Variants of a minibinder against Arabidopsis PAP11

The target was probable plastid-lipid-associated protein 11, chloroplastic (PAP11), from Arabidopsis thaliana.

Target sequence: CSIFANPAQRAKRKLLELISEEDRGLRTQKDPKKRDEIVNAIESMTVIGRSSITTDDSLSATWRLLWTTEKEQLFIIEKAGLFGTTAGDVLQVIDVNKRILNNVITFPPDGVFFVRSDIDIASPQRVNFRFNSAVLRGKNWELPLPPFGKGWFENVYMDGEIRVAKDIRGDYLIVDRAPYNWTESFV

Starting minibinder: SPEEKLEEALEKLLEELYRLMEALYKETDPLEKAKALLRIAKALARIAVYEDRAGNYNEAIYLYYQAIWALFRALFELELALEQETDPSRREQLERLIKELEDKTDEYMERAYQLEEKLM

Predicted complex (target, then binder):
Amino acid sequence: CSIFANPAQRAKRKLLELISEEDRGLRTQKDPKKRDEIVNAIESMTVIGRSSITTDDSLSATWRLLWTTEKEQLFIIEKAGLFGTTAGDVLQVIDVNKRILNNVITFPPDGVFFVRSDIDIASPQRVNFRFNSAVLRGKNWELPLPPFGKGWFENVYMDGEIRVAKDIRGDYLIVDRAPYNWTESFV
Amino acid sequence: SPEEKLEEALEKLLEELYRLMEALYKETDPLEKAKALLRIAKALARIAVYEDRAGNYNEAIYLYYQAIWALFRALFELELALEQETDPSRREQLERLIKELEDKTDEYMERAYQLEEKLM
Repeated sequence: CSIFANPAQRAKRKLLELISEEDRGLRTQKDPKKRDEIVNAIESMTVIGRSSITTDDSLSATWRLLWTTEKEQLFIIEKAGLFGTTAGDVLQVIDVNKRILNNVITFPPDGVFFVRSDIDIASPQRVNFRFNSAVLRGKNWELPLPPFGKGWFENVYMDGEIRVAKDIRGDYLIVDRAPYNWTESFV
Repeated sequence: SPEEKLEEALEKLLEELYRLMEALYKETDPLEKAKALLRIAKALARIAVYEDRAGNYNEAIYLYYQAIWALFRALFELELALEQETDPSRREQLERLIKELEDKTDEYMERAYQLEEKLM
């Protein structure tokens, strides 16, 4: 038996500790040194996850945001007060077999902003995506928004709890598996 | 007739809105995107006022929320522009514009609330 340290488990715990007080990345935007620490920890996870397949059926899940560097998403989270609300869970809902990805920002109790995308698996760790449509929804109304954008992300590490990704713009994403499933039919 | 003049004004606003959306689609500079989005928001709000005065409250509320979303996108682009700007005078101008757009957002949100109450 091995009572000695599991290096992968320690690296994962260090990463999760580093992001735990970062308000999903809002605090990190103002602290380049903290950002560098987190990126270095992500590189450790990248090494651990090297050669793994992170685009199989286990990628299909409702993923919940723990930390990101993506500026537009963080701006929406930070400025939700302009809409008289606060941002709730931020999600990536992926179904590999159906080839879909929905990026979701919730605004409890009734609001949601989500972007529908097509995806295709480009390699064992890379997913290409293209935005199809976007929707802003409130209690009694729904507003279709113009879709725009395409790109890719690579899941450099994934296990039964978390996923760590890097995208075409050089942004990072850390998510965990939500204890619930989200669907568009919540209307 | 008054109704015909109102319809002509609305048609011109819709044509302007279409042109602005095309210009926004082609634009890559954050400051220019913000300017286009502000013009879009103003056009949407003016259409919302026409619907409001006509008693079409559901349509007015929808258009105010469209205007609010355009303002929110403009605010994001202004923050990007501010990050890139080093001239103190230009930075101050951007900060004043950001404040103005935040105030406009509050104004349109308040009107939308008032109209929702009228539908209750």

Every structure and every change in binding here came from computation, and none was measured.

1. The first mutant combined p.Tyr65Met in binder helix 3 with p.Met109Phe in helix 4. Tyr65 had rested against the target's Trp141, and Met109 against its Phe83. The pair was expected to leave binding about as it was. Met65 reached target Trp141 and Leu143, and Phe109 stayed on Phe83. Elsewhere the binder gained hydrogen bonds to the target backbone but lost packing at its own Tyr25 and Trp69, so gains and losses may have cancelled. The start remained the incumbent.

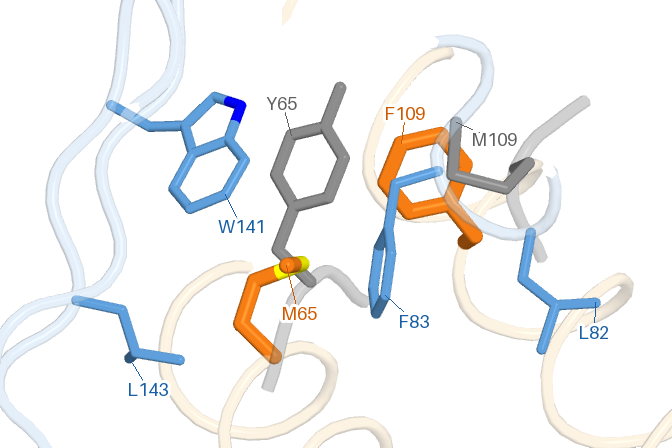
The swaps p.Tyr65Met and p.Met109Phe, old side chains in gray and new in orange, with target Leu82, Phe83, Trp141 and Leu143 in blue. Dashes in these pictures mark polar contacts in a single prediction; only those that persist from model to model count as bonds in the text.

2. Next came p.Trp69Val with p.Phe76Pro, both in helix 3. Trp69 had touched target Phe83, Phe113, Leu136 and Leu145, while Phe76 lay against target Lys71, Glu72 and Phe75. Set against the incumbent, this mutant showed far inferior predicted binding and was dropped. It could not be placed reliably on the target. Proline may have disturbed the helix while removing a ring, though this pairing could not apportion the blame.

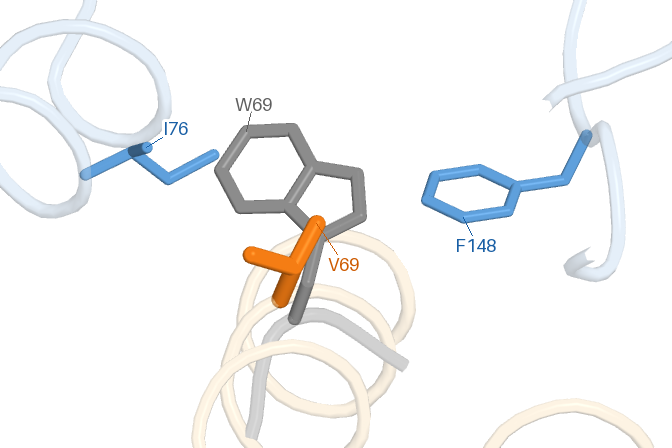
The swap p.Trp69Val with target Ile76 and Phe148, the old binder overlaid on the new pose.

3. Also in helix 3, p.Tyr65Leu was paired with p.Phe76Tyr. Tyr65 had contacted target Trp141, and Phe76 target Lys71, Glu72 and Phe75. The mutant was modelled as a stronger binder and became the incumbent. Leu65 touched both Trp141 and Leu143 of the target, and Tyr76 kept the old ring's partners. Leucine may have suited that greasy patch, or tyrosine's hydroxyl its partly charged surroundings, but neither swap could be credited alone.

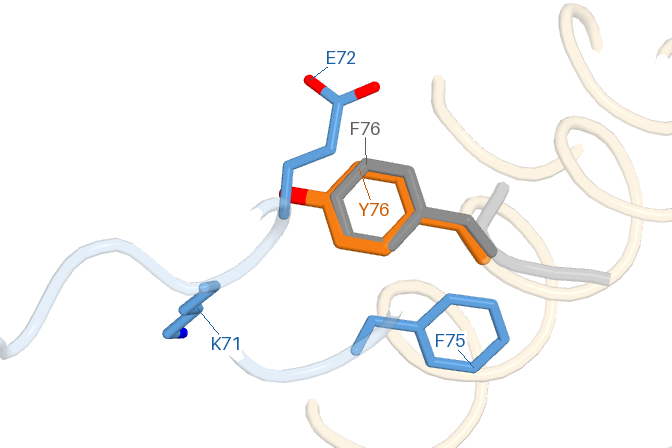
The swap p.Phe76Tyr beside target Lys71, Glu72 and Phe75.

4. This mutant carried p.Tyr25Gln in helix 1 and p.Phe72Trp in helix 3. Tyr25 had leaned on target Phe148, and Phe72 had nestled among target Phe75, Ile76, Lys79, Leu82 and Phe83. Affinity was estimated to be far lower than that of the incumbent, which stayed. No trustworthy arrangement of the complex emerged. Tryptophan may have been too bulky for that site, glutamine may have been a poor substitute for a ring, or both.

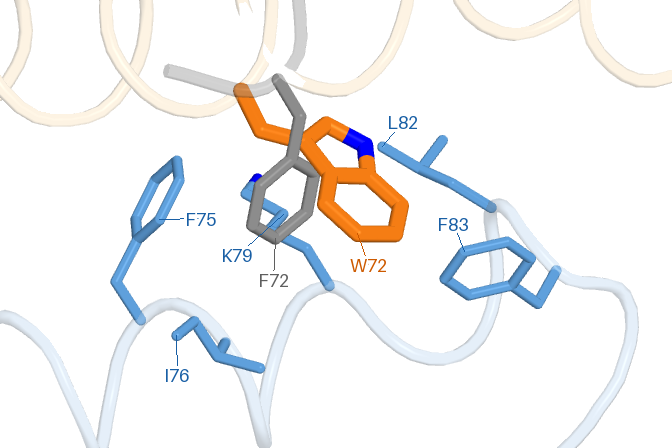
The swap p.Phe72Trp with target Phe75, Ile76, Lys79, Leu82 and Phe83.

5. Here p.Trp69Val was tried alone, removing a helix 3 ring that touched target Phe83, Phe113 and Leu145. It was expected to leave binding roughly unchanged and was not kept. The binder sat differently, with Val69 against target Glu72 and Ile76. The large ring thus seemed dispensable, which cast suspicion on the proline in mutant 2, although the backgrounds differed.

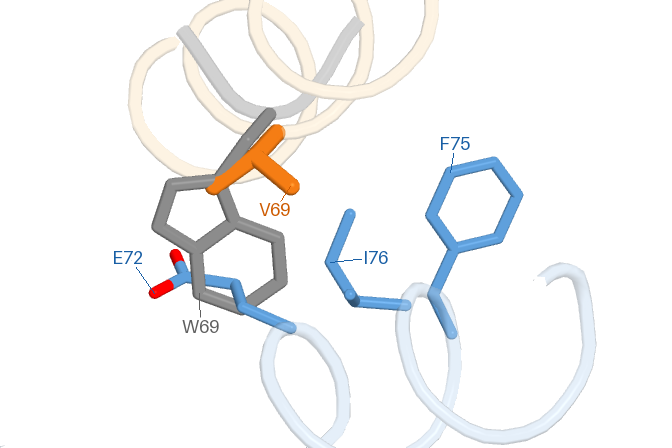
The swap p.Trp69Val with target Glu72, Phe75 and Ile76, the old binder superimposed on the new pose.

6. Then p.Glu83Trp in helix 3 joined p.Met120Tyr at the binder's tail. Glu83 had formed a salt bridge with target Lys71, and Met120 had grazed target Asn140. Compared with the incumbent's, predicted binding was practically indistinguishable, and neither swap was retained. Trp83 only brushed Lys71, while Tyr120 settled against Asn140 and binder Tyr62 met target Pro144. The added packing may have offset the lost charge pair, or neither mattered much.

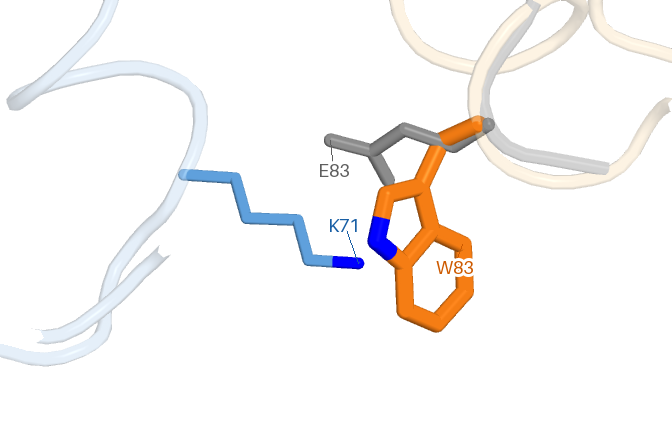
The swap p.Glu83Trp beside target Lys71.

7. The swaps p.Tyr62Met and p.Ile68Gln changed helix 3 residues that lay against target Leu143 and Phe83, respectively. The mutant was computed to be a weaker binder than the incumbent and was set aside. Both contacts survived, and Gln68 added a hydrogen bond to the backbone of target Leu82. Binder Tyr18 also reached target Leu145, and binder Arg73 target Phe148. The contacts therefore did not explain the loss, although partly burying a polar amide might have carried a cost.

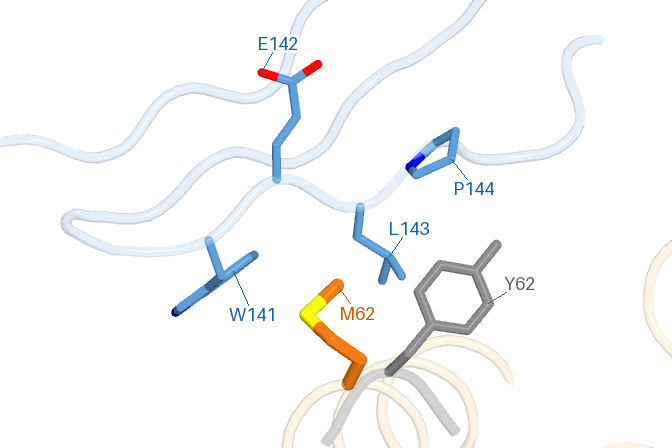
The swap p.Tyr62Met with target Trp141, Glu142, Leu143 and Pro144.

8. Another mutant paired p.Tyr25Phe in helix 1 with p.Tyr76Leu in helix 3. Tyr25 had touched target Phe148, and Tyr76 had covered target Lys71, Glu72 and Phe75. Its estimated affinity fell far below the incumbent's, and it was discarded. Its placement was too uncertain for new contacts to be read. Losing the ring at 76 was chemically more drastic than losing the hydroxyl at 25, but either could have contributed.

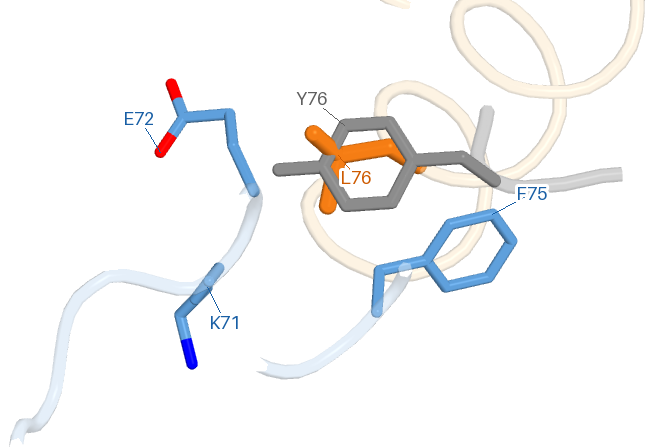
The swap p.Tyr76Leu with target Lys71, Glu72 and Phe75.

9. In helix 4, p.Thr105Ile replaced a small polar residue that just skimmed target Leu82. The swap was expected to improve binding slightly, and it entered the incumbent. Ile105 made light contact with target Leu82 and Phe83. A more hydrophobic side chain probably suited these nonpolar neighbors, and so faint a touch was consistent with a small gain.

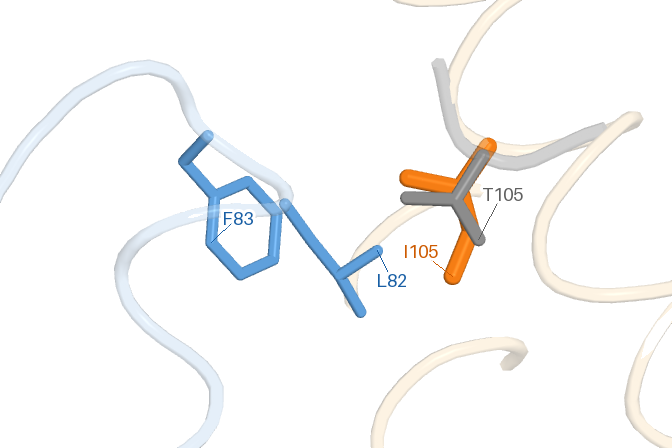
The swap p.Thr105Ile near target Leu82 and Phe83.

10. The single swap p.Tyr76Asn altered the helix 3 residue lying across target Lys71, Glu72 and Phe75. Against the incumbent, its computed binding was far inferior, and tyrosine stayed. No dependable binding geometry was found. Short, polar asparagine presumably could not replace the ring's broad packing surface. Together with the mutants carrying proline and leucine here, this suggested that position 76 needed an aromatic residue.

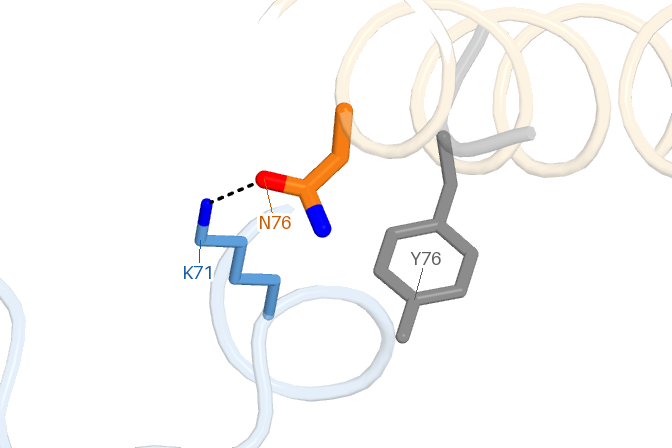
The swap p.Tyr76Asn with target Lys71, the old binder overlaid on the new pose.

11. Earlier in helix 3, p.Ile61Phe changed a residue that had no consistent contact with the target. The mutant was predicted to be a stronger binder and took over as incumbent. Phe61 lay against target Trp141, which also gained packing from binder Tyr62 and a hydrogen bond from binder Glu116. Binder Tyr25 gained a hydrogen bond to the backbone of target Lys150, while binder Gln66 lost one to that of target Pro144. The larger side chain probably bridged a gap and helped gather an aromatic cluster around the tryptophan.

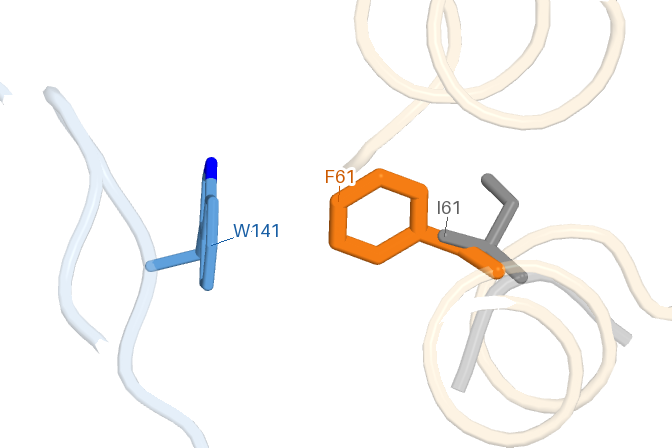
The swap p.Ile61Phe beside target Trp141.

12. Next, p.Tyr18Met in helix 1 accompanied p.Glu102Tyr in helix 4. Tyr18 had rested on target Pro146, while Glu102 had touched target Leu82 and formed a salt bridge with target Lys79. Affinity was estimated to be close to that of the incumbent, which was retained. The binder shifted, leaving Met18 without a lasting partner and Tyr102 just within reach of target Arg169. Neither old contact seemed essential, though the altered placement complicated that reading.

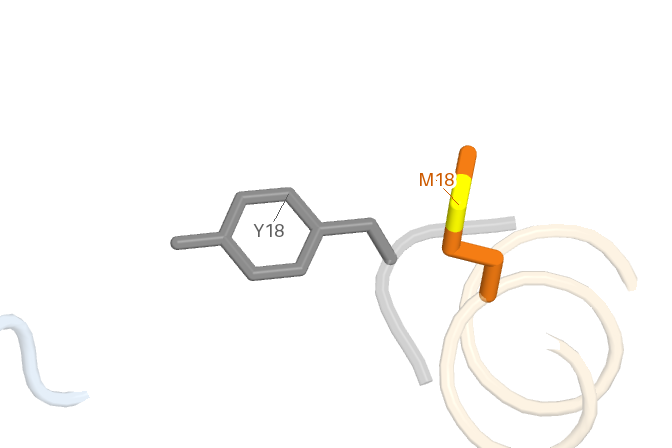
The swap p.Tyr18Met, the old binder overlaid on the new pose, with no target residue near enough to draw.

13. On its own, p.Tyr18Trp enlarged the helix 1 ring that had met target Pro146. It was expected to leave binding much as it was, and the incumbent stood. Trp18 found no stable partner. Binder Leu17 lost Pro146, and binder Tyr25 traded target Gly149 and Lys150 for packing and a backbone hydrogen bond at target Pro147. That target loop apparently allowed alternative contacts of similar worth.

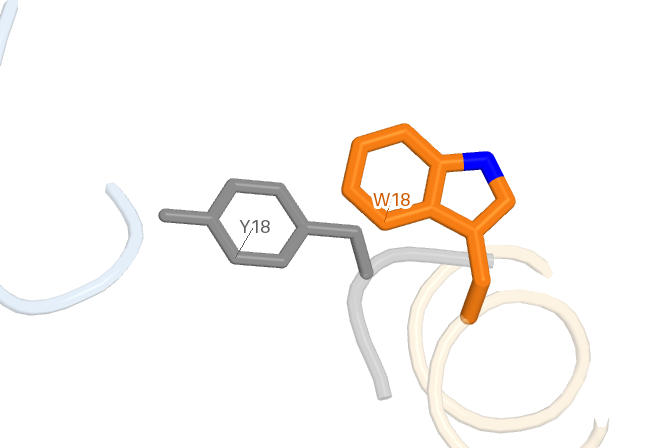
The swap p.Tyr18Trp, the old binder superimposed on the new pose, with no target residue close enough to show.

14. With p.Tyr18Gly, the same side chain on target Pro146 was removed altogether. Set beside the incumbent, the mutant was about equal in predicted binding and was not adopted. Gly18 made no persistent contact, binder Tyr62 lost target Trp141, and binder Leu65 lost target Leu143. Since methionine, tryptophan and glycine had all been tolerated, position 18 probably contributed little.

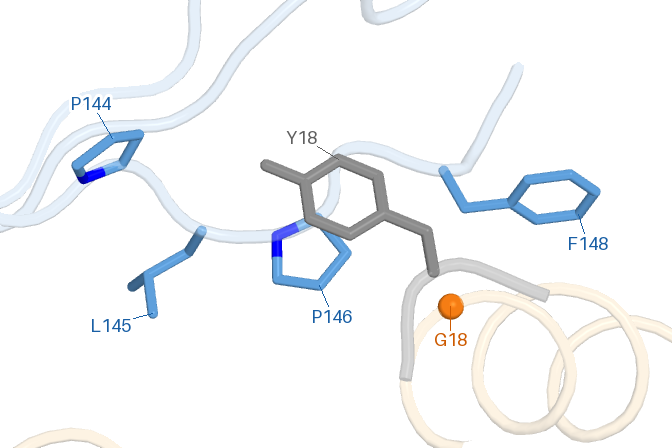
The swap p.Tyr18Gly with target Pro144, Leu145, Pro146 and Phe148.

The best design overall was mutant 11, carrying p.Ile61Phe, p.Tyr65Leu, p.Phe76Tyr and p.Thr105Ile. Its predicted binding was far better than that of the start, and its interface was modelled with confidence.

Final sequence: SPEEKLEEALEKLLEELYRLMEALYKETDPLEKAKALLRIAKALARIAVYEDRAGNYNEAFYLYLQAIWALFRALYELELALEQETDPSRREQLERLIKELEDKIDEYMERAYQLEEKLM

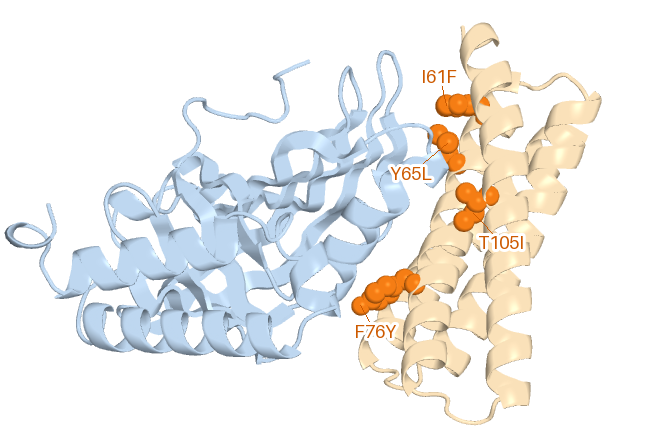
The whole final complex, target in pale blue and binder in pale orange, with side chains that differ from the start as orange spheres.

What did this target want? The predictions favored a largely hydrophobic face on binder helix 3 spanning two patches. On the target's helical patch, from Lys71 to Phe83, they favored an aromatic ring at binder position 76 and, slightly, isoleucine at 105. Binder Phe72 and Ile68 filled out that face, with salt bridges from Arg73, Glu83 and Glu102 around it. At target Trp141 and Leu143, they favored phenylalanine at binder position 61, alongside Tyr62 and Leu65. From helix 1, Met21 and Tyr25 held the target loop around Phe148.

The clearest thing to avoid in these predictions was losing the ring at binder position 76. Replacing Tyr25, enlarging Phe72, and introducing Met62 or Gln68 also looked risky, though each was tested only in a pair. Binder positions 18, 69, 83, 102, 109 and 120 accepted the swaps tried, with no predicted gain.